Target sequence: MKFEFVTGAPISEEQALREAAEMGLHAIAYDHQQTEDSEVHFHEFNVNIWLISGEAAFATPDGEIYEAKSGCRLSAPAGWLHQELISPTHRLVLGTNIPASEWTQPIDKTEPGMLRA

Starting binder sequence: MSPEEERARRMREAEREVQRIFHTLQIQIAALLAAGARAVLEEEAEAAFNTVVGGSFALSDFSDDERRFIRRRAGELVDELLRQQ

A model of the two together, with the target as the first chain:
Amino acid sequence: MKFEFVTGAPISEEQALREAAEMGLHAIAYDHQQTEDSEVHFHEFNVNIWLISGEAAFATPDGEIYEAKSGCRLSAPAGWLHQELISPTHRLVLGTNIPASEWTQPIDKTEPGMLRA
Amino acid sequence: MSPEEERARRMREAEREVQRIFHTLQIQIAALLAAGARAVLEEEAEAAFNTVVGGSFALSDFSDDERRFIRRRAGELVDELLRQQ
Repeated sequence: MKFEFVTGAPISEEQALREAAEMGLHAIAYDHQQTEDSEVHFHEFNVNIWLISGEAAFATPDGEIYEAKSGCRLSAPAGWLHQELISPTHRLVLGTNIPASEWTQPIDKTEPGMLRA
Repeated sequence: MSPEEERARRMREAEREVQRIFHTLQIQIAALLAAGARAVLEEEAEAAFNTVVGGSFALSDFSDDERRFIRRRAGELVDELLRQQ
């Protein structure tokens, strides 16, 4: 799987969950508010995000910023380094290749040696 | 680093840990709802919260005061989230 960020027409939660199911993903829907920029981190799983409502933004260490609004889709492989930037409450569907019950803690993986140049 | 600067740094780390725990619970509560577990949501969310907090404290060196702050603040956020369900 490779990174993609796509904009499109607004999509309902029901339709996003259906799309995730058709892709064979473990999908959930929830509200999130990012109260400050996160540290740079990665996840042990592939991530697929459908932005249902509100706004969110993601940055990568190379300086790219991905601003998501309703209808945006993001796909990223396990190990993708990113930050969640400060954002108001937004609703998303999160689809992953590993069910949330099996993820190891912490979900956001950060260690000093993992970010060495 | 002065003691004041170190305390501020530790407090920022504790606040970040609150948000990590809360985000984990947002996901786990959403997964419970997707599995049709609404009737037992509060009970299962409480169990998940205690597990996540326990794991966090096992992987970190927060002081007793910092641990009390983290548990209280994350718990308040999770309680509010549950009221919204």

The target is a cupin domain-containing protein from Actinomycetota, possibly a single domain of it, and the binder is an 85-residue helical minibinder. The site on the target combines a strand bearing Ile28, Tyr30 and His32, an acidic loop containing Glu36 and Glu39, and a loop region from Trp103 to Asp108. The binder's first helix lies across all three.

Every structure here is computed, and the binding outcomes come from assessing those modelled interfaces rather than from experiments. Each variant is built on, and compared with, the best design so far, called the working design. Residues belong to the binder unless identified as the target's.

What happens with Q19H and T24V?

Prediction: The pair is predicted to weaken binding. In the first helix, Gln19 grazes the target's Thr35 and Thr24 rests against the target's Ile107. The variant cannot be placed reliably on the target, so its contacts offer no explanation. The starting design remains the working design.

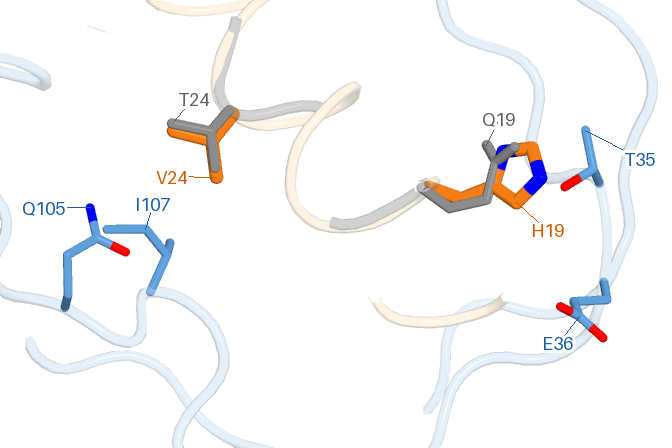
T24V and Q19H with target Thr35, Glu36, Gln105 and Ile107, old side chains in gray, new ones in orange and target residues in blue. These views use one predicted model apiece and draw its polar contacts as dashes; the discussion ignores those that don't recur across predictions.

How do E13D and A30E fare?

Prediction: Predicted binding is much weaker, and the binder's position becomes uncertain. Glu13 lies near the target's Glu39, and aspartate keeps that like charge. Ala30 sits against the target's Ile28, a hydrophobic neighbour that probably suits a small methyl group better than a long, charged side chain.

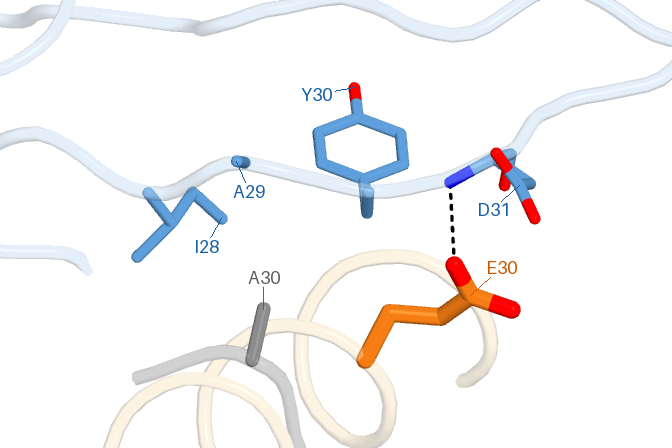
A30E beside target Ile28, Ala29, Tyr30 and Asp31.

What about R16H with Q26I?

Prediction: This is a large predicted loss, with no dependable bound arrangement. Arg16 forms a salt bridge with the target's Glu36, while Gln26 hydrogen-bonds to the target's His32 and Asp31 backbone. Histidine is shorter than arginine and mostly neutral, and an isoleucine side chain cannot hydrogen-bond, so both polar attachments may suffer.

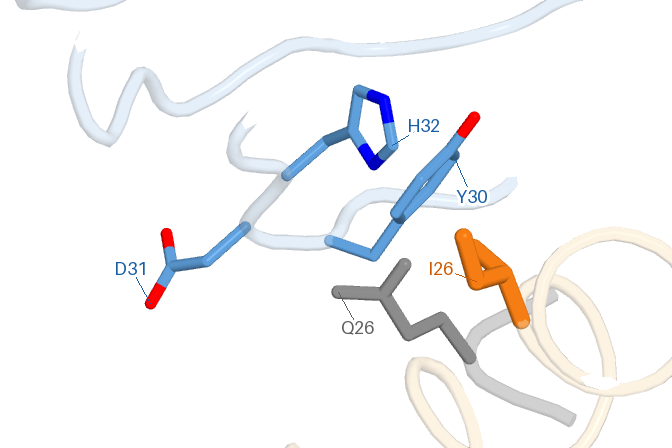
Q26I, laid onto the earlier design's pose, with target Tyr30, Asp31 and His32.

And R16K with Q26H, at the same positions?

Prediction: These swaps are expected to reduce affinity sharply. Lysine keeps the positive charge and histidine can hydrogen-bond, yet no convincing complex emerges. The exact reach and geometry of arginine at the acidic loop, or glutamine at the strand, may matter beyond their general chemistry.

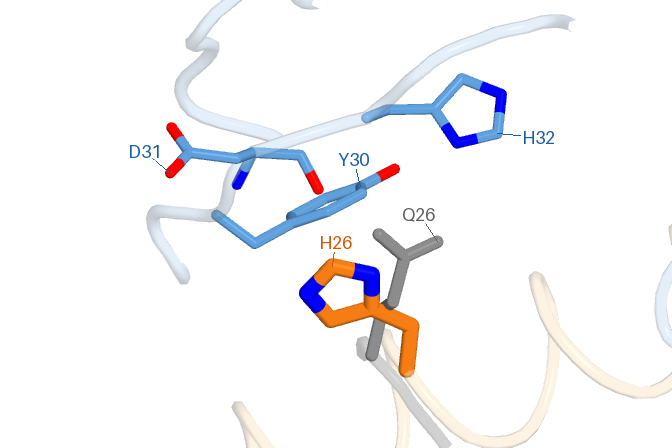
Q26H with target Tyr30, Asp31 and His32.

What do R16D and T24L do?

Prediction: They are predicted to be very damaging, leaving the binder without a settled placement. Aspartate puts a negative charge where Arg16 pairs with the target's Glu36, making repulsion a plausible cause. Any effect of leucine beside the target's Ile107 cannot be separated out here.

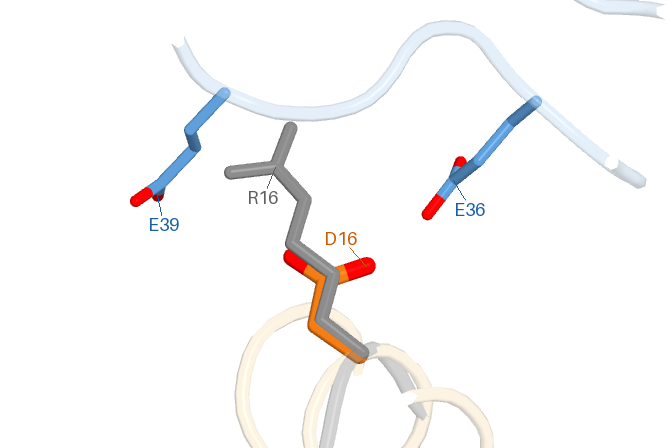
R16D, laid onto the earlier design's pose, with target Glu36 and Glu39.

How does the design respond to A34V and L59I?

Prediction: Predicted binding is far weaker. Ala34 brushes the target's Ala27, and Leu59, in the second helix, just reaches the target's Pro106. Both replacements branch close to the backbone, which helices tend to disfavor, but without a trustworthy model of the complex that explanation is tentative.

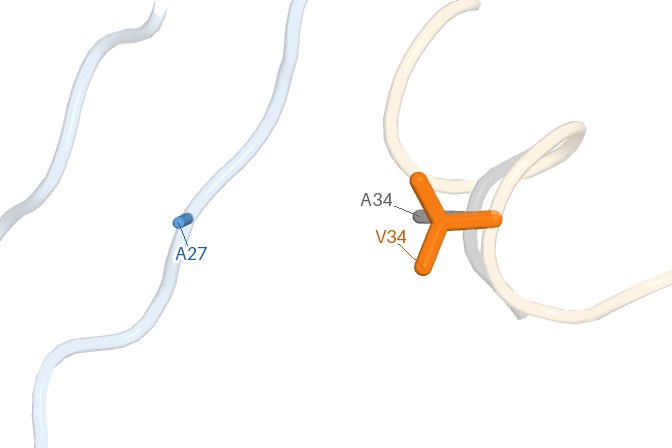
A34V, laid onto the earlier design's pose, with target Ala27.

What follows from E13H and I27T?

Prediction: A large predicted loss follows, and the binding mode is unresolved. Ile27 nestles among the target's Ile28, Tyr30 and Trp103. Smaller, polar threonine probably fits this hydrophobic patch poorly, outweighing any relief from removing a negative charge near the target's Glu39.

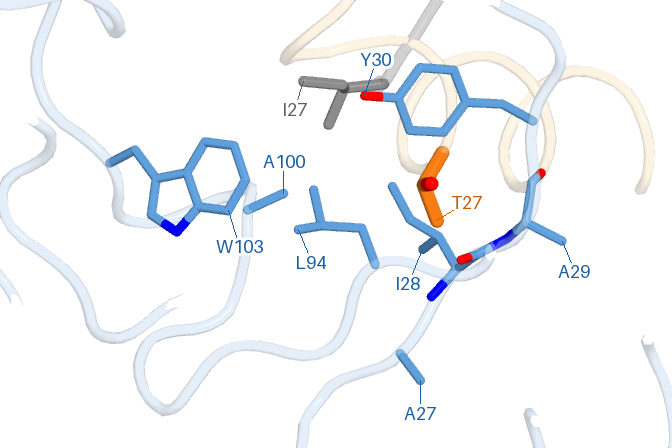
I27T, laid onto the earlier design's pose, with target Ile28, Tyr30, Leu94 and Trp103.

Do R16Y and Q19E change the picture?

Prediction: They are predicted to weaken binding greatly. Tyrosine cannot replace the salt bridge from Arg16 to the target's Glu36, and Glu19 adds negative charge near the same acidic loop. An electrostatic mismatch seems likely, although the variant's own contacts are too uncertain to read.

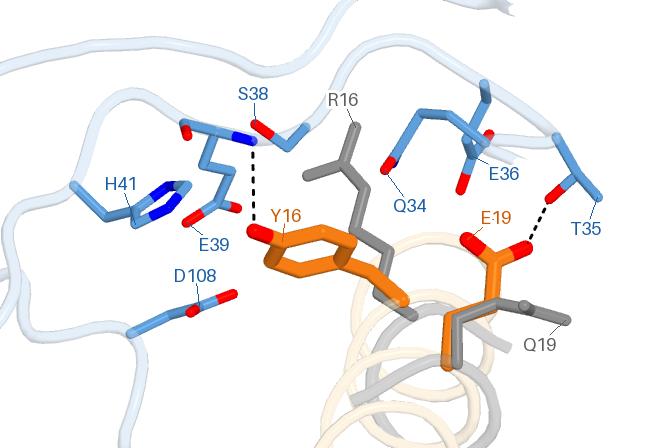
R16Y and Q19E with target residues including Thr35, Glu36 and Glu39.

What is the effect of Q19K with I27A?

Prediction: The pair is expected to reduce affinity severely, and no clear docking arrangement results. Lysine might seem suited to the acidic loop, but alanine removes most of the side chain that meets the target's Ile28, Tyr30 and Trp103. As with threonine, lost hydrophobic packing is the likelier cause.

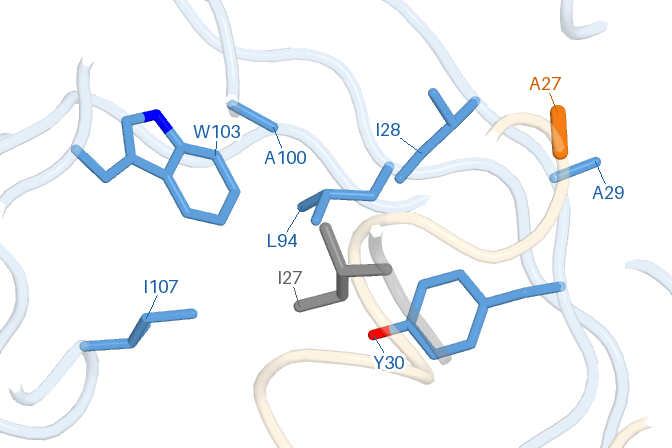
I27A, laid onto the earlier design's pose, with target Ile28, Tyr30, Leu94 and Trp103.

How do V52I and G55A fare?

Prediction: They are predicted to strengthen binding. In the second helix, Val52 only skims the target's Gln105 and Gly55 has no lasting contact, whereas Ile52 and Ala55 both press against that glutamine. Gln28 also gains a hydrogen bond to the backbone of the target's Ala100. The added carbons may fill space, and alanine may steady the helix. Both swaps join the working design.

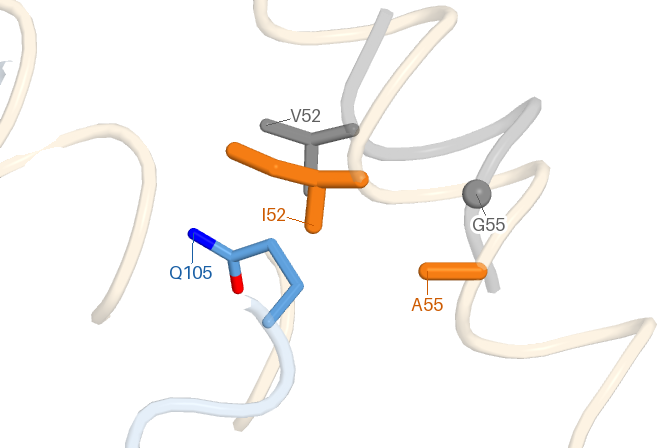
V52I and G55A with target Gln105.

What about Q19L with A31P?

Prediction: This variant is predicted to be highly damaging and has no reliable placement. Gln19 lightly touches the target's Thr35, as Ala31 does the target's Ile28 and Ala100. Proline lacks the backbone hydrogen a helix needs, so it may distort the main binding helix.

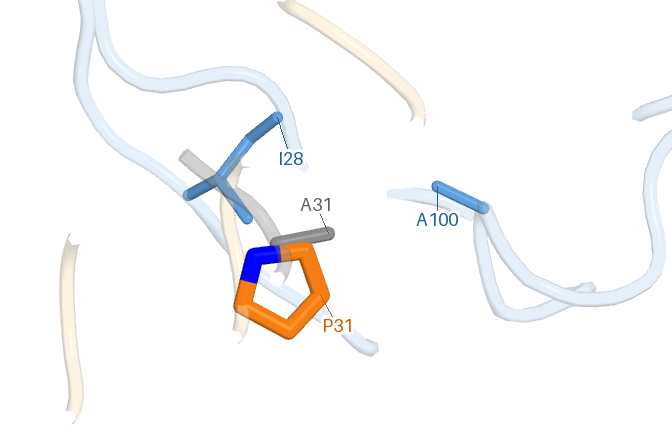
A31P, laid onto the earlier design's pose, with target Ile28 and Ala100.

What comes of Q19R and R20M?

Prediction: Predicted binding is weaker. Arg19 sits more closely against the target's Thr35 than glutamine does, but Met20 gives up the light contacts of Arg20 with the target's Glu39 and Asp108. His23 also shifts its hydrogen bond from target Tyr30 to target His32. That shift, or losing the charge at position 20, may outweigh the new packing.

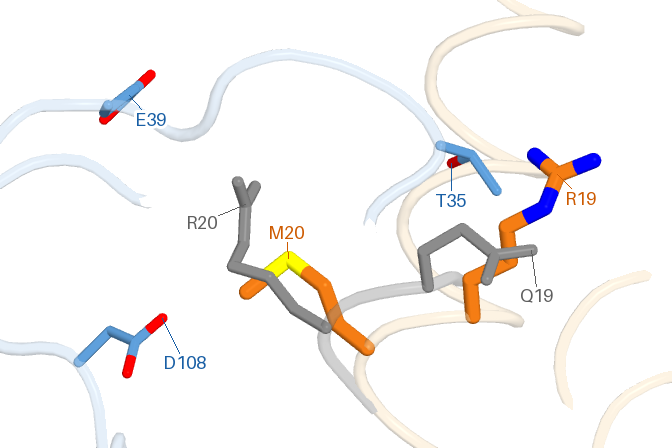
Q19R and R20M with target Thr35, Glu39 and Asp108.

What happens with T24L and A37K?

Prediction: The pair is expected to enhance affinity. Leu24 meets the target's Ile107 as threonine does, but offers more hydrophobic surface, while loop position 37 has no persistent contact before or after. Arg20 gains a salt bridge to target Asp108, Ile27 reaches target Leu94, and Thr51 replaces Ile52 against target Gln105. Leucine is a plausible contributor, though not isolated, and its earlier pairing probably suffers from R16D. Both swaps are carried forward.

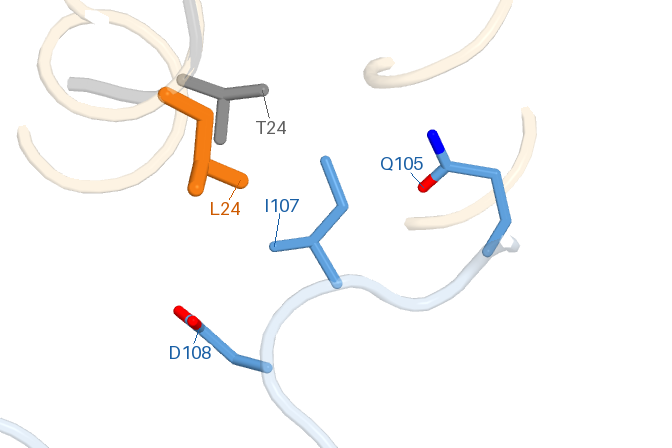
T24L with target Gln105, Ile107 and Asp108.

How does the design respond to E15K and L81F?

Prediction: There is a large predicted loss, and the complex becomes uncertain. Neither Glu15 in the first helix nor Leu81 in the third steadily touches the target, so contacts do not explain the result.

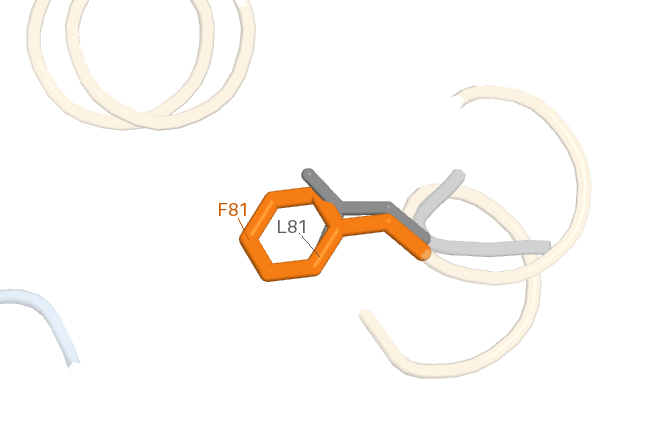
L81F, laid onto the earlier design's pose, with no target residue close enough to draw.

And to A39P and S60H?

Prediction: These swaps are predicted to be advantageous. Both lie in loops and make no sustained target contact before or after, so the interface gives no explanation. Proline might stiffen its loop in a helpful shape, but that is conjecture. The working design takes both.

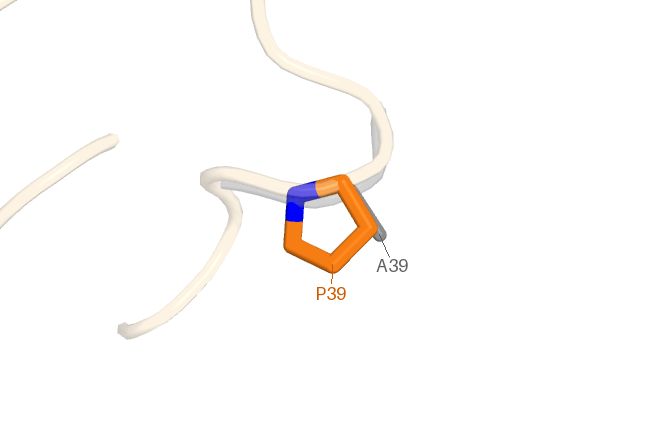
A39P, with no target residue close enough to draw.

What do Q19P and I27L do?

Prediction: They are predicted to weaken binding drastically, with no well-defined bound position. In the working design, Gln19 rests on the target's Thr35 and Ile27 fits among the target's Ile28, Tyr30, Leu94 and Trp103. Proline may disrupt the helix, so this variant cannot show whether leucine alone would suit the patch.

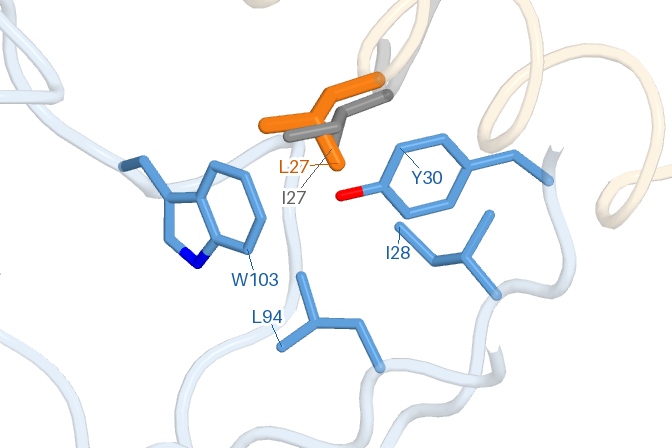
I27L with target Ile28, Tyr30, Leu94 and Trp103.

What is the effect of R12N with I52M?

Prediction: Predicted binding is much weaker. Asn12 loses the faint contact of Arg12 with the target's Glu36. Ile52 now lies snugly against the target's Ile107, whereas Met52 only grazes that residue and the target's Gln105. Flexible methionine may pack less well, and removing positive charge near the acidic loop could add to the cost.

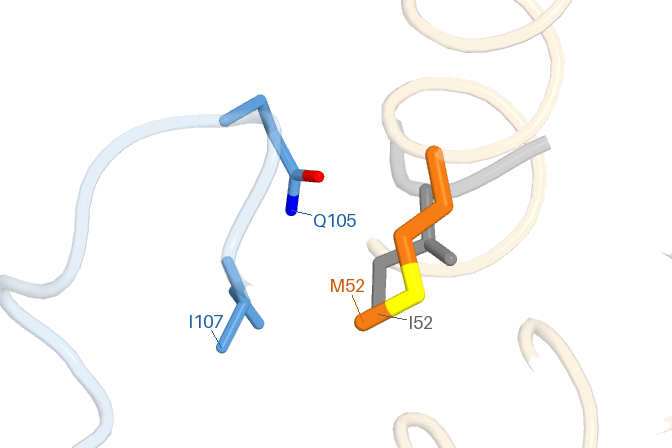
I52M with target Gln105 and Ile107.

How do Q19R and I52T fare?

Prediction: They bring a large predicted loss. Arg19 keeps the packing against target Thr35, hydrogen-bonds to it and forms a salt bridge with target Glu36. Thr52 trades packing against target Ile107 for a hydrogen bond to target Gln105. However, His23 and Q26's neighbourhood on the strand loosens: the hydrogen bonds from His23 to target Tyr30 and from Gln26 to the target's Asp31 backbone disappear, as does Ile27's contact with target Ile28. The new polar contacts apparently cannot compensate.

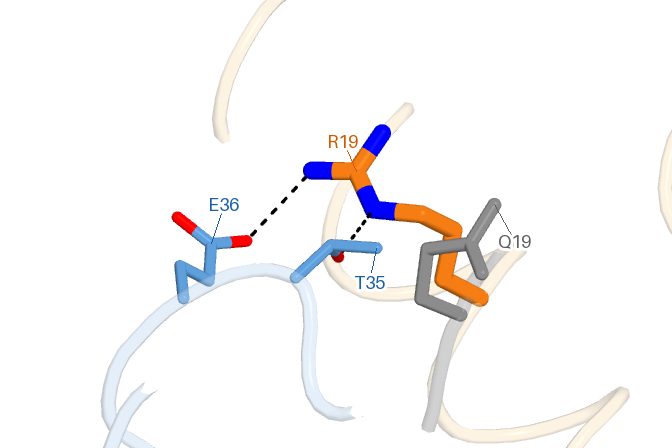
Q19R with target Thr35 and Glu36.

What about R16K with H23I?

Prediction: The pair is expected to reduce affinity greatly, and the binder cannot be placed with confidence. Arg16 now leans on target Glu36 and pairs with target Glu39. His23 lies against the target's Tyr30 and His32, hydrogen-bonding to the tyrosine. Isoleucine offers neither a ring nor that bond, though lysine may share the blame.

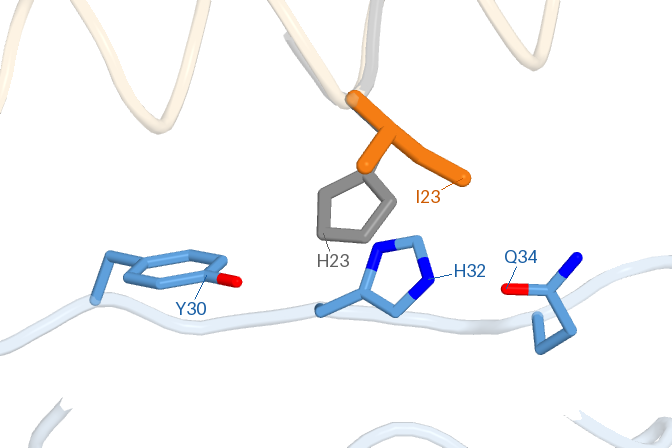
H23I, laid onto the earlier design's pose, with target Tyr30, His32 and Gln34.

Which design comes out best?

It carries T24L, A37K, A39P, V52I, G55A and S60H. Its predicted binding is far stronger than that of the start, and its interface is modelled with confidence.

Final sequence: MSPEEERARRMREAEREVQRIFHLLQIQIAALLAAGKRPVLEEEAEAAFNTIVGASFALHDFSDDERRFIRRRAGELVDELLRQQ

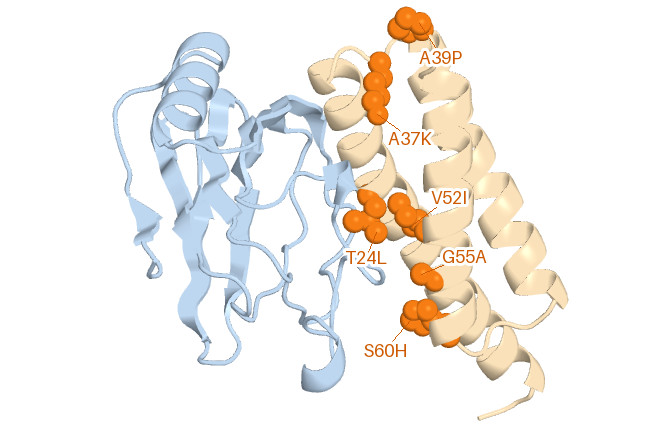
The whole final complex, with the target pale blue, the binder pale orange and side chains that differ from the start as orange spheres.

What does this target want from a binder?

The predictions favor a helix with a hydrophobic centre: Ile27 among the target's Ile28, Tyr30, Leu94 and Trp103, small Ala30 against target Ile28, and Leu24 against target Ile107. Around it they favor polar side chains that hydrogen-bond: His23 to target Tyr30, and Gln26 and Gln28 to the target's backbone at Asp31 and Ala100, respectively. Arg16 and Arg20 complement the target's acidic Glu39 and Asp108, with Gln19 resting on target Thr35. From the second helix, Thr51 and Ala55 cover target Gln105, while hydrophobic Ile52 and Leu59 meet target Ile107 and Pro106.

Because the swaps come in pairs, single-position lessons remain inferences. The predictions argue against replacing Arg16, His23 or Gln26, shrinking Ile27, putting glutamate at position 30, using methionine or threonine at position 52, and placing proline within the first helix. They also disfavor extra polar contacts gained at the expense of the grip on the target's strand.